The target is an acyl-CoA thioesterase from Rhodocyclales. Its site comprises a stretch of β-sheet and nearby loops, including both ends of the chain.

Target sequence: MTLLPAVPVEIRELVLPMLANHHGTLFAGQGLQLMAKVAFMAARSLANCEVVMAGASAIDFLSPIPIGHVLTLRGQVVRVGRSSMTVQVTGLSEKAGSPATEVLGGTFEMVAIDADGRPCPIALP

Starting binder, a nanobody: EVKLVESGGGLVQPGGSLRLSCAASGSVSSFLFIGWYRQTPGKQRDLVADIESGGRTIYGDSVKGRFTISRDNTKNTVYLQMNSLKPEDTAVYYCYGHKRGSDPYWGQGTQVTVSS

Predictions, rather than measurements, determined every structure and outcome described here. Numbering is sequential along each chain, not by an antibody scheme, and residues are the binder's unless marked as the target's. Each step modified the running best, initially the starting nanobody, and only improvements were carried forward.

## Step 1

F33L in CDR1 came with E52R and I58T in CDR2. F33 had rested on target V78 and R79; E52 had formed a salt bridge with that arginine, and I58 had grazed it. The predicted binding outcome, against the running best, was a large loss. No reliable pose emerged, possibly because R52 replaced attraction to target R79 with repulsion.

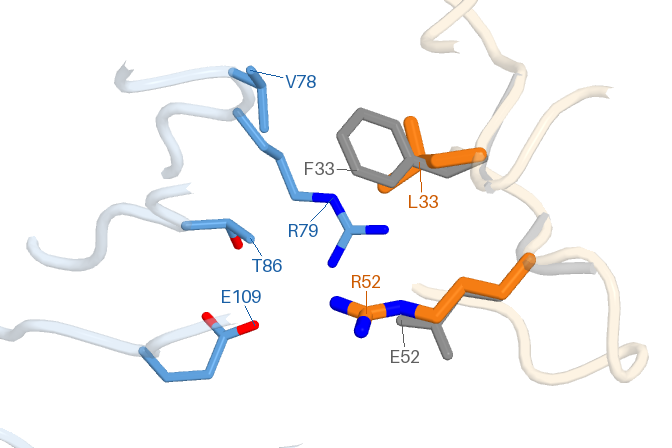
F33L and E52R are overlaid on the earlier pose, with old side chains gray, new ones orange, and target V78, R79, T86 and E109 blue. Each close-up shows one of several predicted models, with close polar atoms joined by dashes; some don't hold up in repeat predictions, and the text doesn't count them.

## Step 2

H98L and K99R changed CDR3, where H98 had lain against target V78 and K99 had lacked a steady contact. On this prediction, the pair would leave binding about the same. L98 touched target V78 and Q88, R99 brushed that glutamine, and the G101 backbone hydrogen-bonded to it. The added contacts brought no clear benefit.

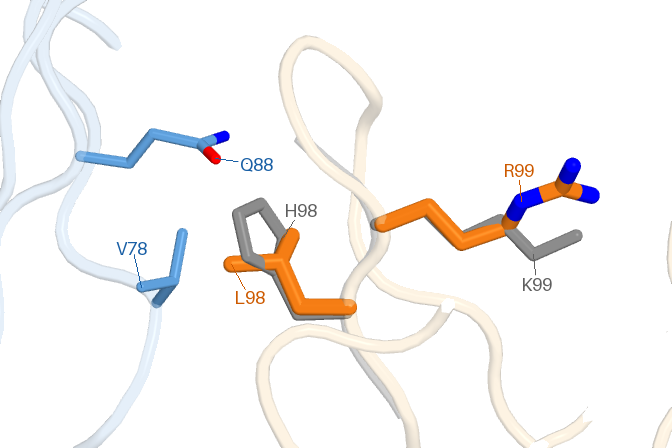
H98L and K99R appear with target V78 and Q88.

## Step 3

D50P, Y96K and D103S came together. D50 and D103 had formed salt bridges with target R79 and R74 respectively, while Y96 had skimmed target V78 and R79. With these substitutions in place, predicted binding was far weaker than for the running best. The binder could not be placed confidently. Lost charge pairs, or proline distorting a strand, could be responsible.

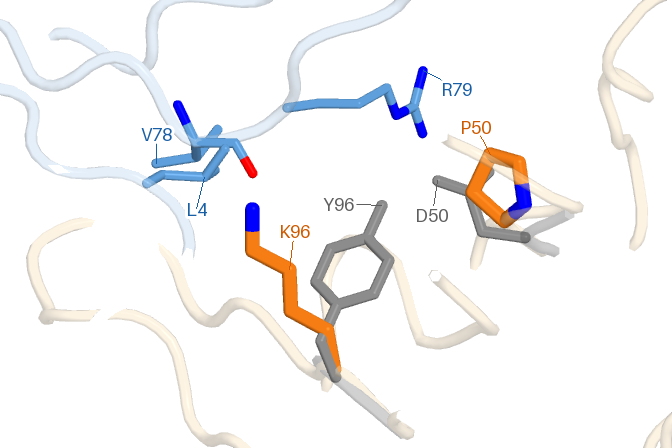
Y96K and D50P are laid onto the earlier pose beside target L4, V78 and R79.

## Step 4

D50N and D103F replaced the same acidic partners of target R79 and R74. Our calculations indicated that they strongly disfavored complex formation. No dependable pose remained. Asparagine keeps aspartate's size without its charge, so charge may matter at position 50, though the bulky F103 could also be to blame.

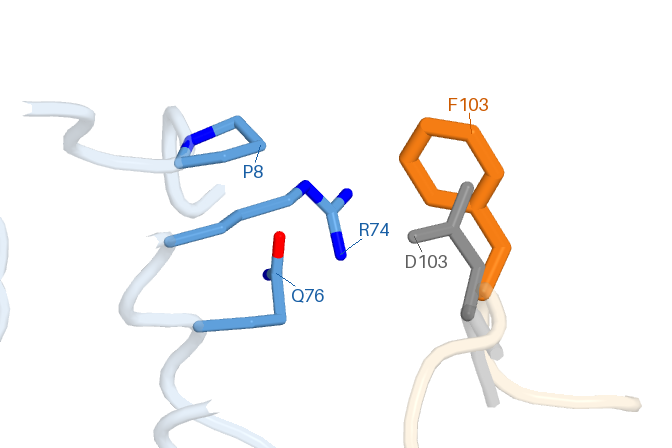
D103F is laid onto the earlier pose near target P8, R74 and Q76.

## Step 5

D50Y was paired with R100K. D50 had bridged to target R79, and R100 to target D60 and E102. This binder was predicted to be a much weaker hit than the running best. Its placement was uncertain. Since lysine preserves the positive charge, exchanging D50 for a large neutral ring seemed the likelier cause.

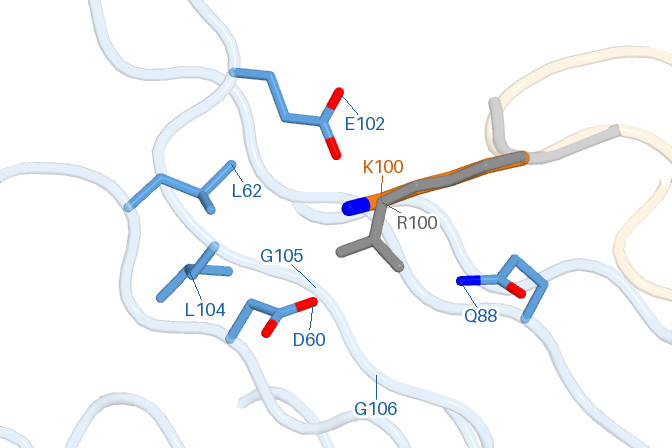
R100K is overlaid on the earlier pose near target D60, Q88 and E102.

## Step 6

F33I and P104E replaced a ring lying on target V78 and R79 and a proline just reaching target V78. Together they compromised predicted affinity. No trustworthy pose was available to explain why, although isoleucine's branching near the backbone or a loosened CDR3 might have contributed.

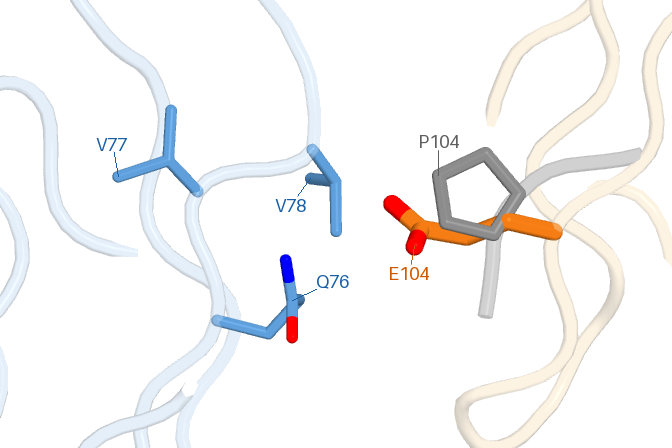
P104E is overlaid on the earlier pose beside target Q76, V77 and V78.

## Step 7

F33L, H98Y and D103S were combined. F33 had covered target V78 and R79, H98 had touched target V78, and D103 had paired with target R74. The predicted binding outcome was a gain, and all three entered the running best.

L33 kept both contacts, Y98 spread across target Q76, V78 and Q88, and S103 only grazed target R74 and Q76. L32, Y96 and R100 gained packing on target Q88, V78 and T90 respectively. Tyrosine's broader ring plausibly helped, though it was not tested alone. The D103 salt bridge was evidently dispensable here.

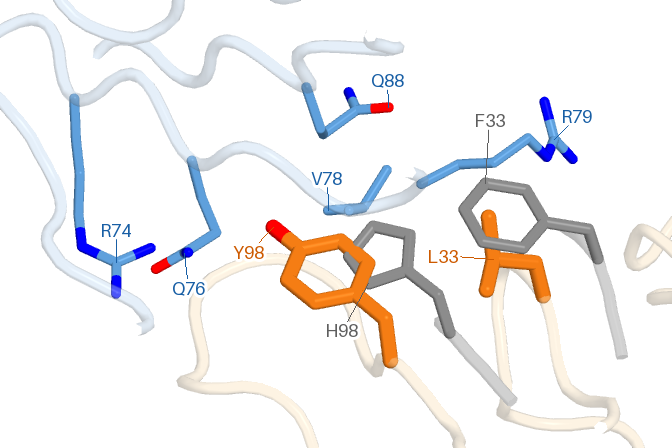
H98Y and F33L appear with target R74, Q76, V78, R79 and Q88.

## Step 8

I58T, Y98L and S102T came next. Y98 had spanned target Q76, V78 and Q88, while I58 had brushed target R79, and S102 target R74 and Q76. On this prediction, the trio would make binding far weaker. No convincing pose formed. Losing the ring was the likeliest reason, since the other two residues had touched so lightly.

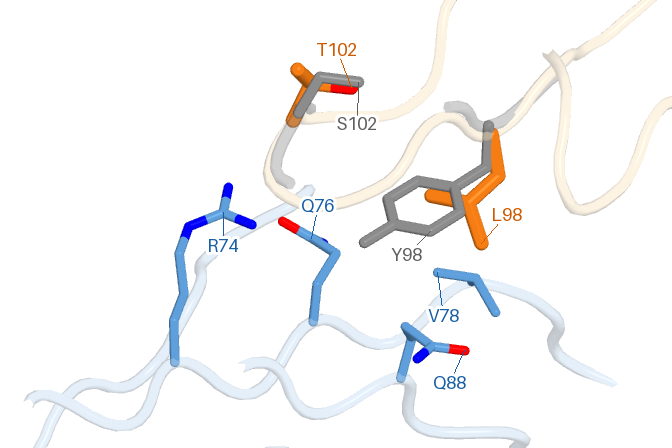
Y98L and S102T are laid onto the earlier pose with target R74, Q76, V78 and Q88.

## Step 9

Y96F, Y98H and G101D all altered CDR3. Y96 had touched target L4 and V78, hydrogen-bonding to the latter's backbone; Y98 had covered target Q76, V78 and Q88; G101 had skimmed target R74 and T90. With these in place, modelled binding was weaker than for the running best.

F96 kept the packing but lacked the bonding hydroxyl, and H98 missed target Q88. D101 met target T90, while Q44 lost its packing on target L124. Either tyrosine's removal could explain the decline.

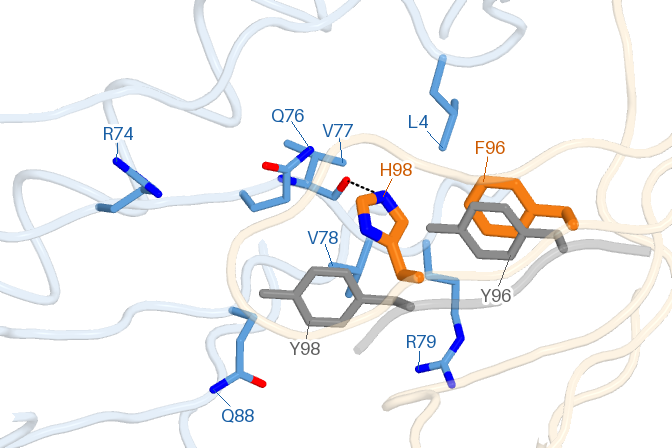
Y98H and Y96F appear with target L4, Q76, V78 and Q88.

## Step 10

Y96E alone replaced the tyrosine that had packed against target L4 and V78 and bonded to the target backbone. Our calculations indicated that it heavily disfavored complex formation. The binder found no credible pose, probably because burying a carboxylate beside hydrophobic side chains is costly.

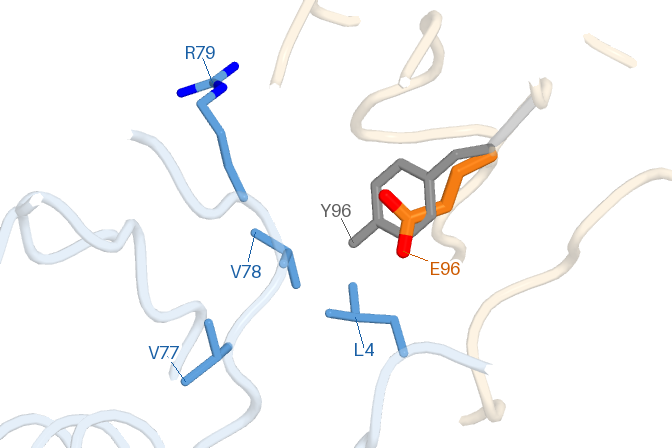
Y96E is overlaid on the earlier pose near target L4, V78 and R79.

## Step 11

L32I and I58V changed residues that had, respectively, leaned on target Q88 and grazed target R79. This binder was predicted to be a stronger hit and became the running best. I32 retained its contact, V58 settled against target R79, and Y98 gained a hydrogen bond to target R74. These small shape changes may have improved the seating, but neither could be credited separately.

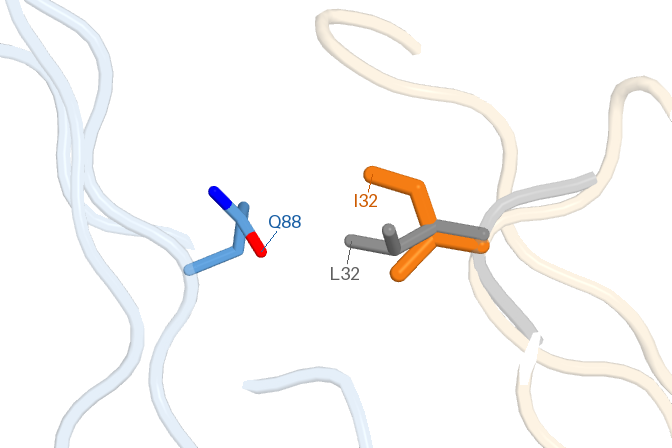
L32I appears beside target Q88.

## Step 12

I32L, L33A and D50E were tried together. I32 had touched target Q88, L33 had covered target V78 and R79, and D50 had paired with that arginine. The substitutions severely compromised predicted affinity.

L32 kept its contact and E50 both bridged to and packed against target R79, but A33 made no steady contact. V58 lost its packing, and Y98 lost target R74 and Q76, although R100 gained a bridge to target D60 and P104 met target V78. Alanine may have left a gap, or the longer glutamate shifted the binder.

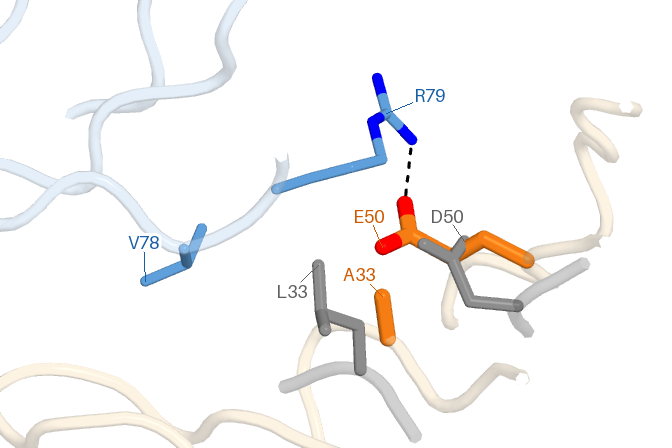
D50E and L33A appear with target V78 and R79.

## Step 13

L33Y alone replaced the leucine lying on target V78 and R79. The computed binding outcome, against the running best, was a large loss. Y33 kept both contacts and added target T86, and E52 packed against target R79, but Y98 lost its hydrogen bond to target R74. The contacts hardly explained so large a drop; perhaps the longer, hydroxyl-tipped ring fitted poorly.

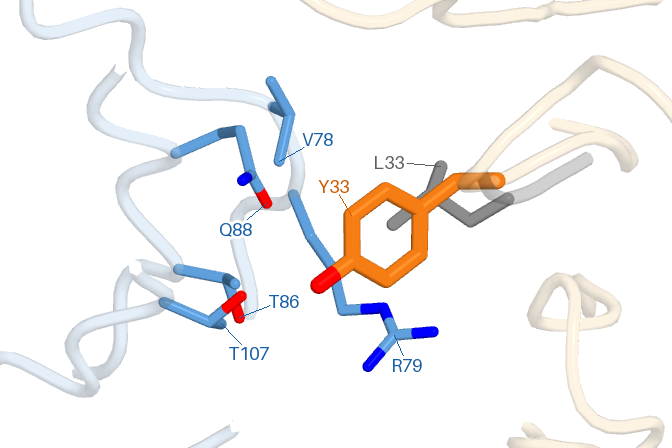
L33Y appears with target V78, R79, T86, Q88 and T107.

## Step 14

Y96L replaced a tyrosine that, in the current running best, had only skimmed target V78 and R79. On this prediction, it would make binding stronger, and it was carried forward.

L96 nestled against target L3 and L4. R45 gained a hydrogen bond to the backbone of target P125, and the G101 backbone gained one to target R74. Y98 reached target L4 while losing target R74 and Q88, and R100 left target T90. Leucine probably suited the target's hydrophobic N-terminal segment better than tyrosine had.

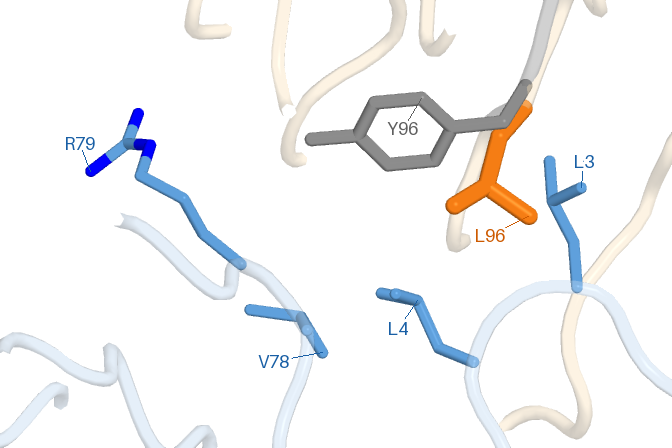
Y96L appears with target L3, L4, V78 and R79.

## Step 15

Y98V alone replaced the ring spanning target L4, Q76 and V78. With it in place, expected binding was far weaker than for the running best. V98 reached only target V78. New packing of R100 on target T90 and P104 on target L4 did not compensate, suggesting that tyrosine's reach mattered.

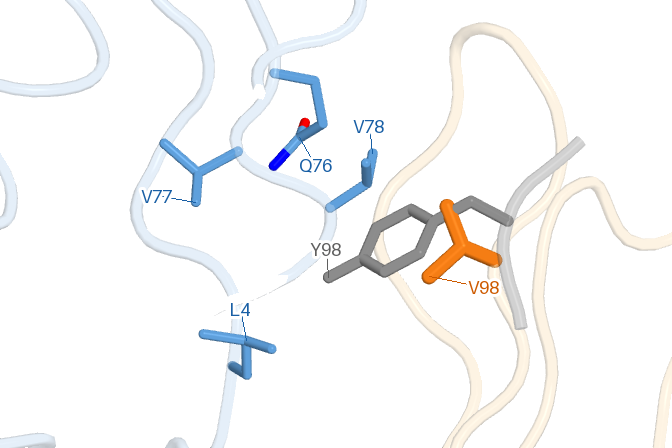
Y98V appears with target L4, Q76, V77 and V78.

## Step 16

E52Y, Y98E and R100K were combined. E52 had bridged to target R79 while near the like-charged target E109, Y98 had covered target L4, Q76 and V78, and R100 had paired with target D60 and E102. Our calculations indicated that the combination strongly disfavored complex formation. No reliable pose resulted, plausibly because a salt bridge vanished at position 52 and E98 brought charge to a largely hydrophobic patch.

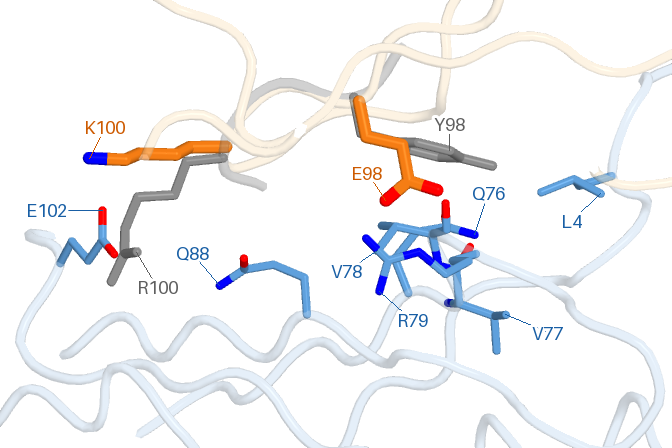
Y98E and R100K are laid onto the earlier pose near target L4, Q76, V78 and E102.

## What the predictions favored

The best design came from step 14 and carried L32I, F33L, I58V, Y96L, H98Y and D103S. It was predicted to bind far better than the start, through a confidently modelled interface.

Its sequence: EVKLVESGGGLVQPGGSLRLSCAASGSVSSFILIGWYRQTPGKQRDLVADIESGGRTVYGDSVKGRFTISRDNTKNTVYLQMNSLKPEDTAVYYCLGYKRGSSPYWGQGTQVTVSS

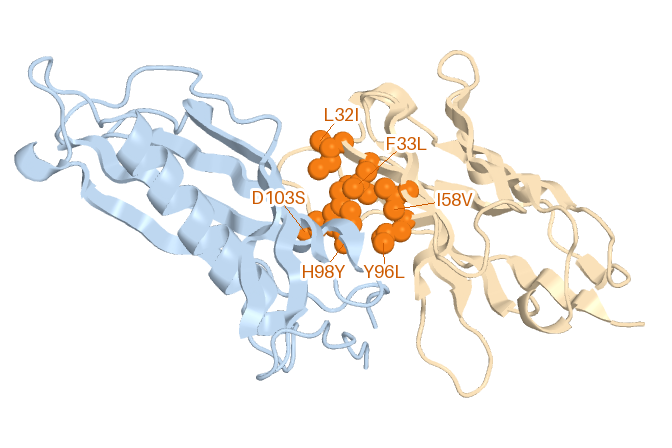
The whole final complex shows the target in pale blue and the binder in pale orange, with side chains that differ from the start as orange spheres.

The predictions favored well-fitted hydrophobic cover over target L3, L4 and V78. Single substitutions gave the clearest evidence: leucine outperformed tyrosine at binder positions 33 and 96, while tyrosine outperformed valine at 98. I32 and V58 added packing, and framework residues Y37, Q44, R45, Y94 and W106 held the target's chain ends.

Around this core, the favored designs kept complementary charges: D50 and E52 against target R79, and R100 against target D60 and E102. Every variant altering these fared much worse, although none of the three was changed alone. On these predictions, a binder should retain those pairs and avoid charge at 96, a short side chain at 98, and tyrosine or probably alanine at 33.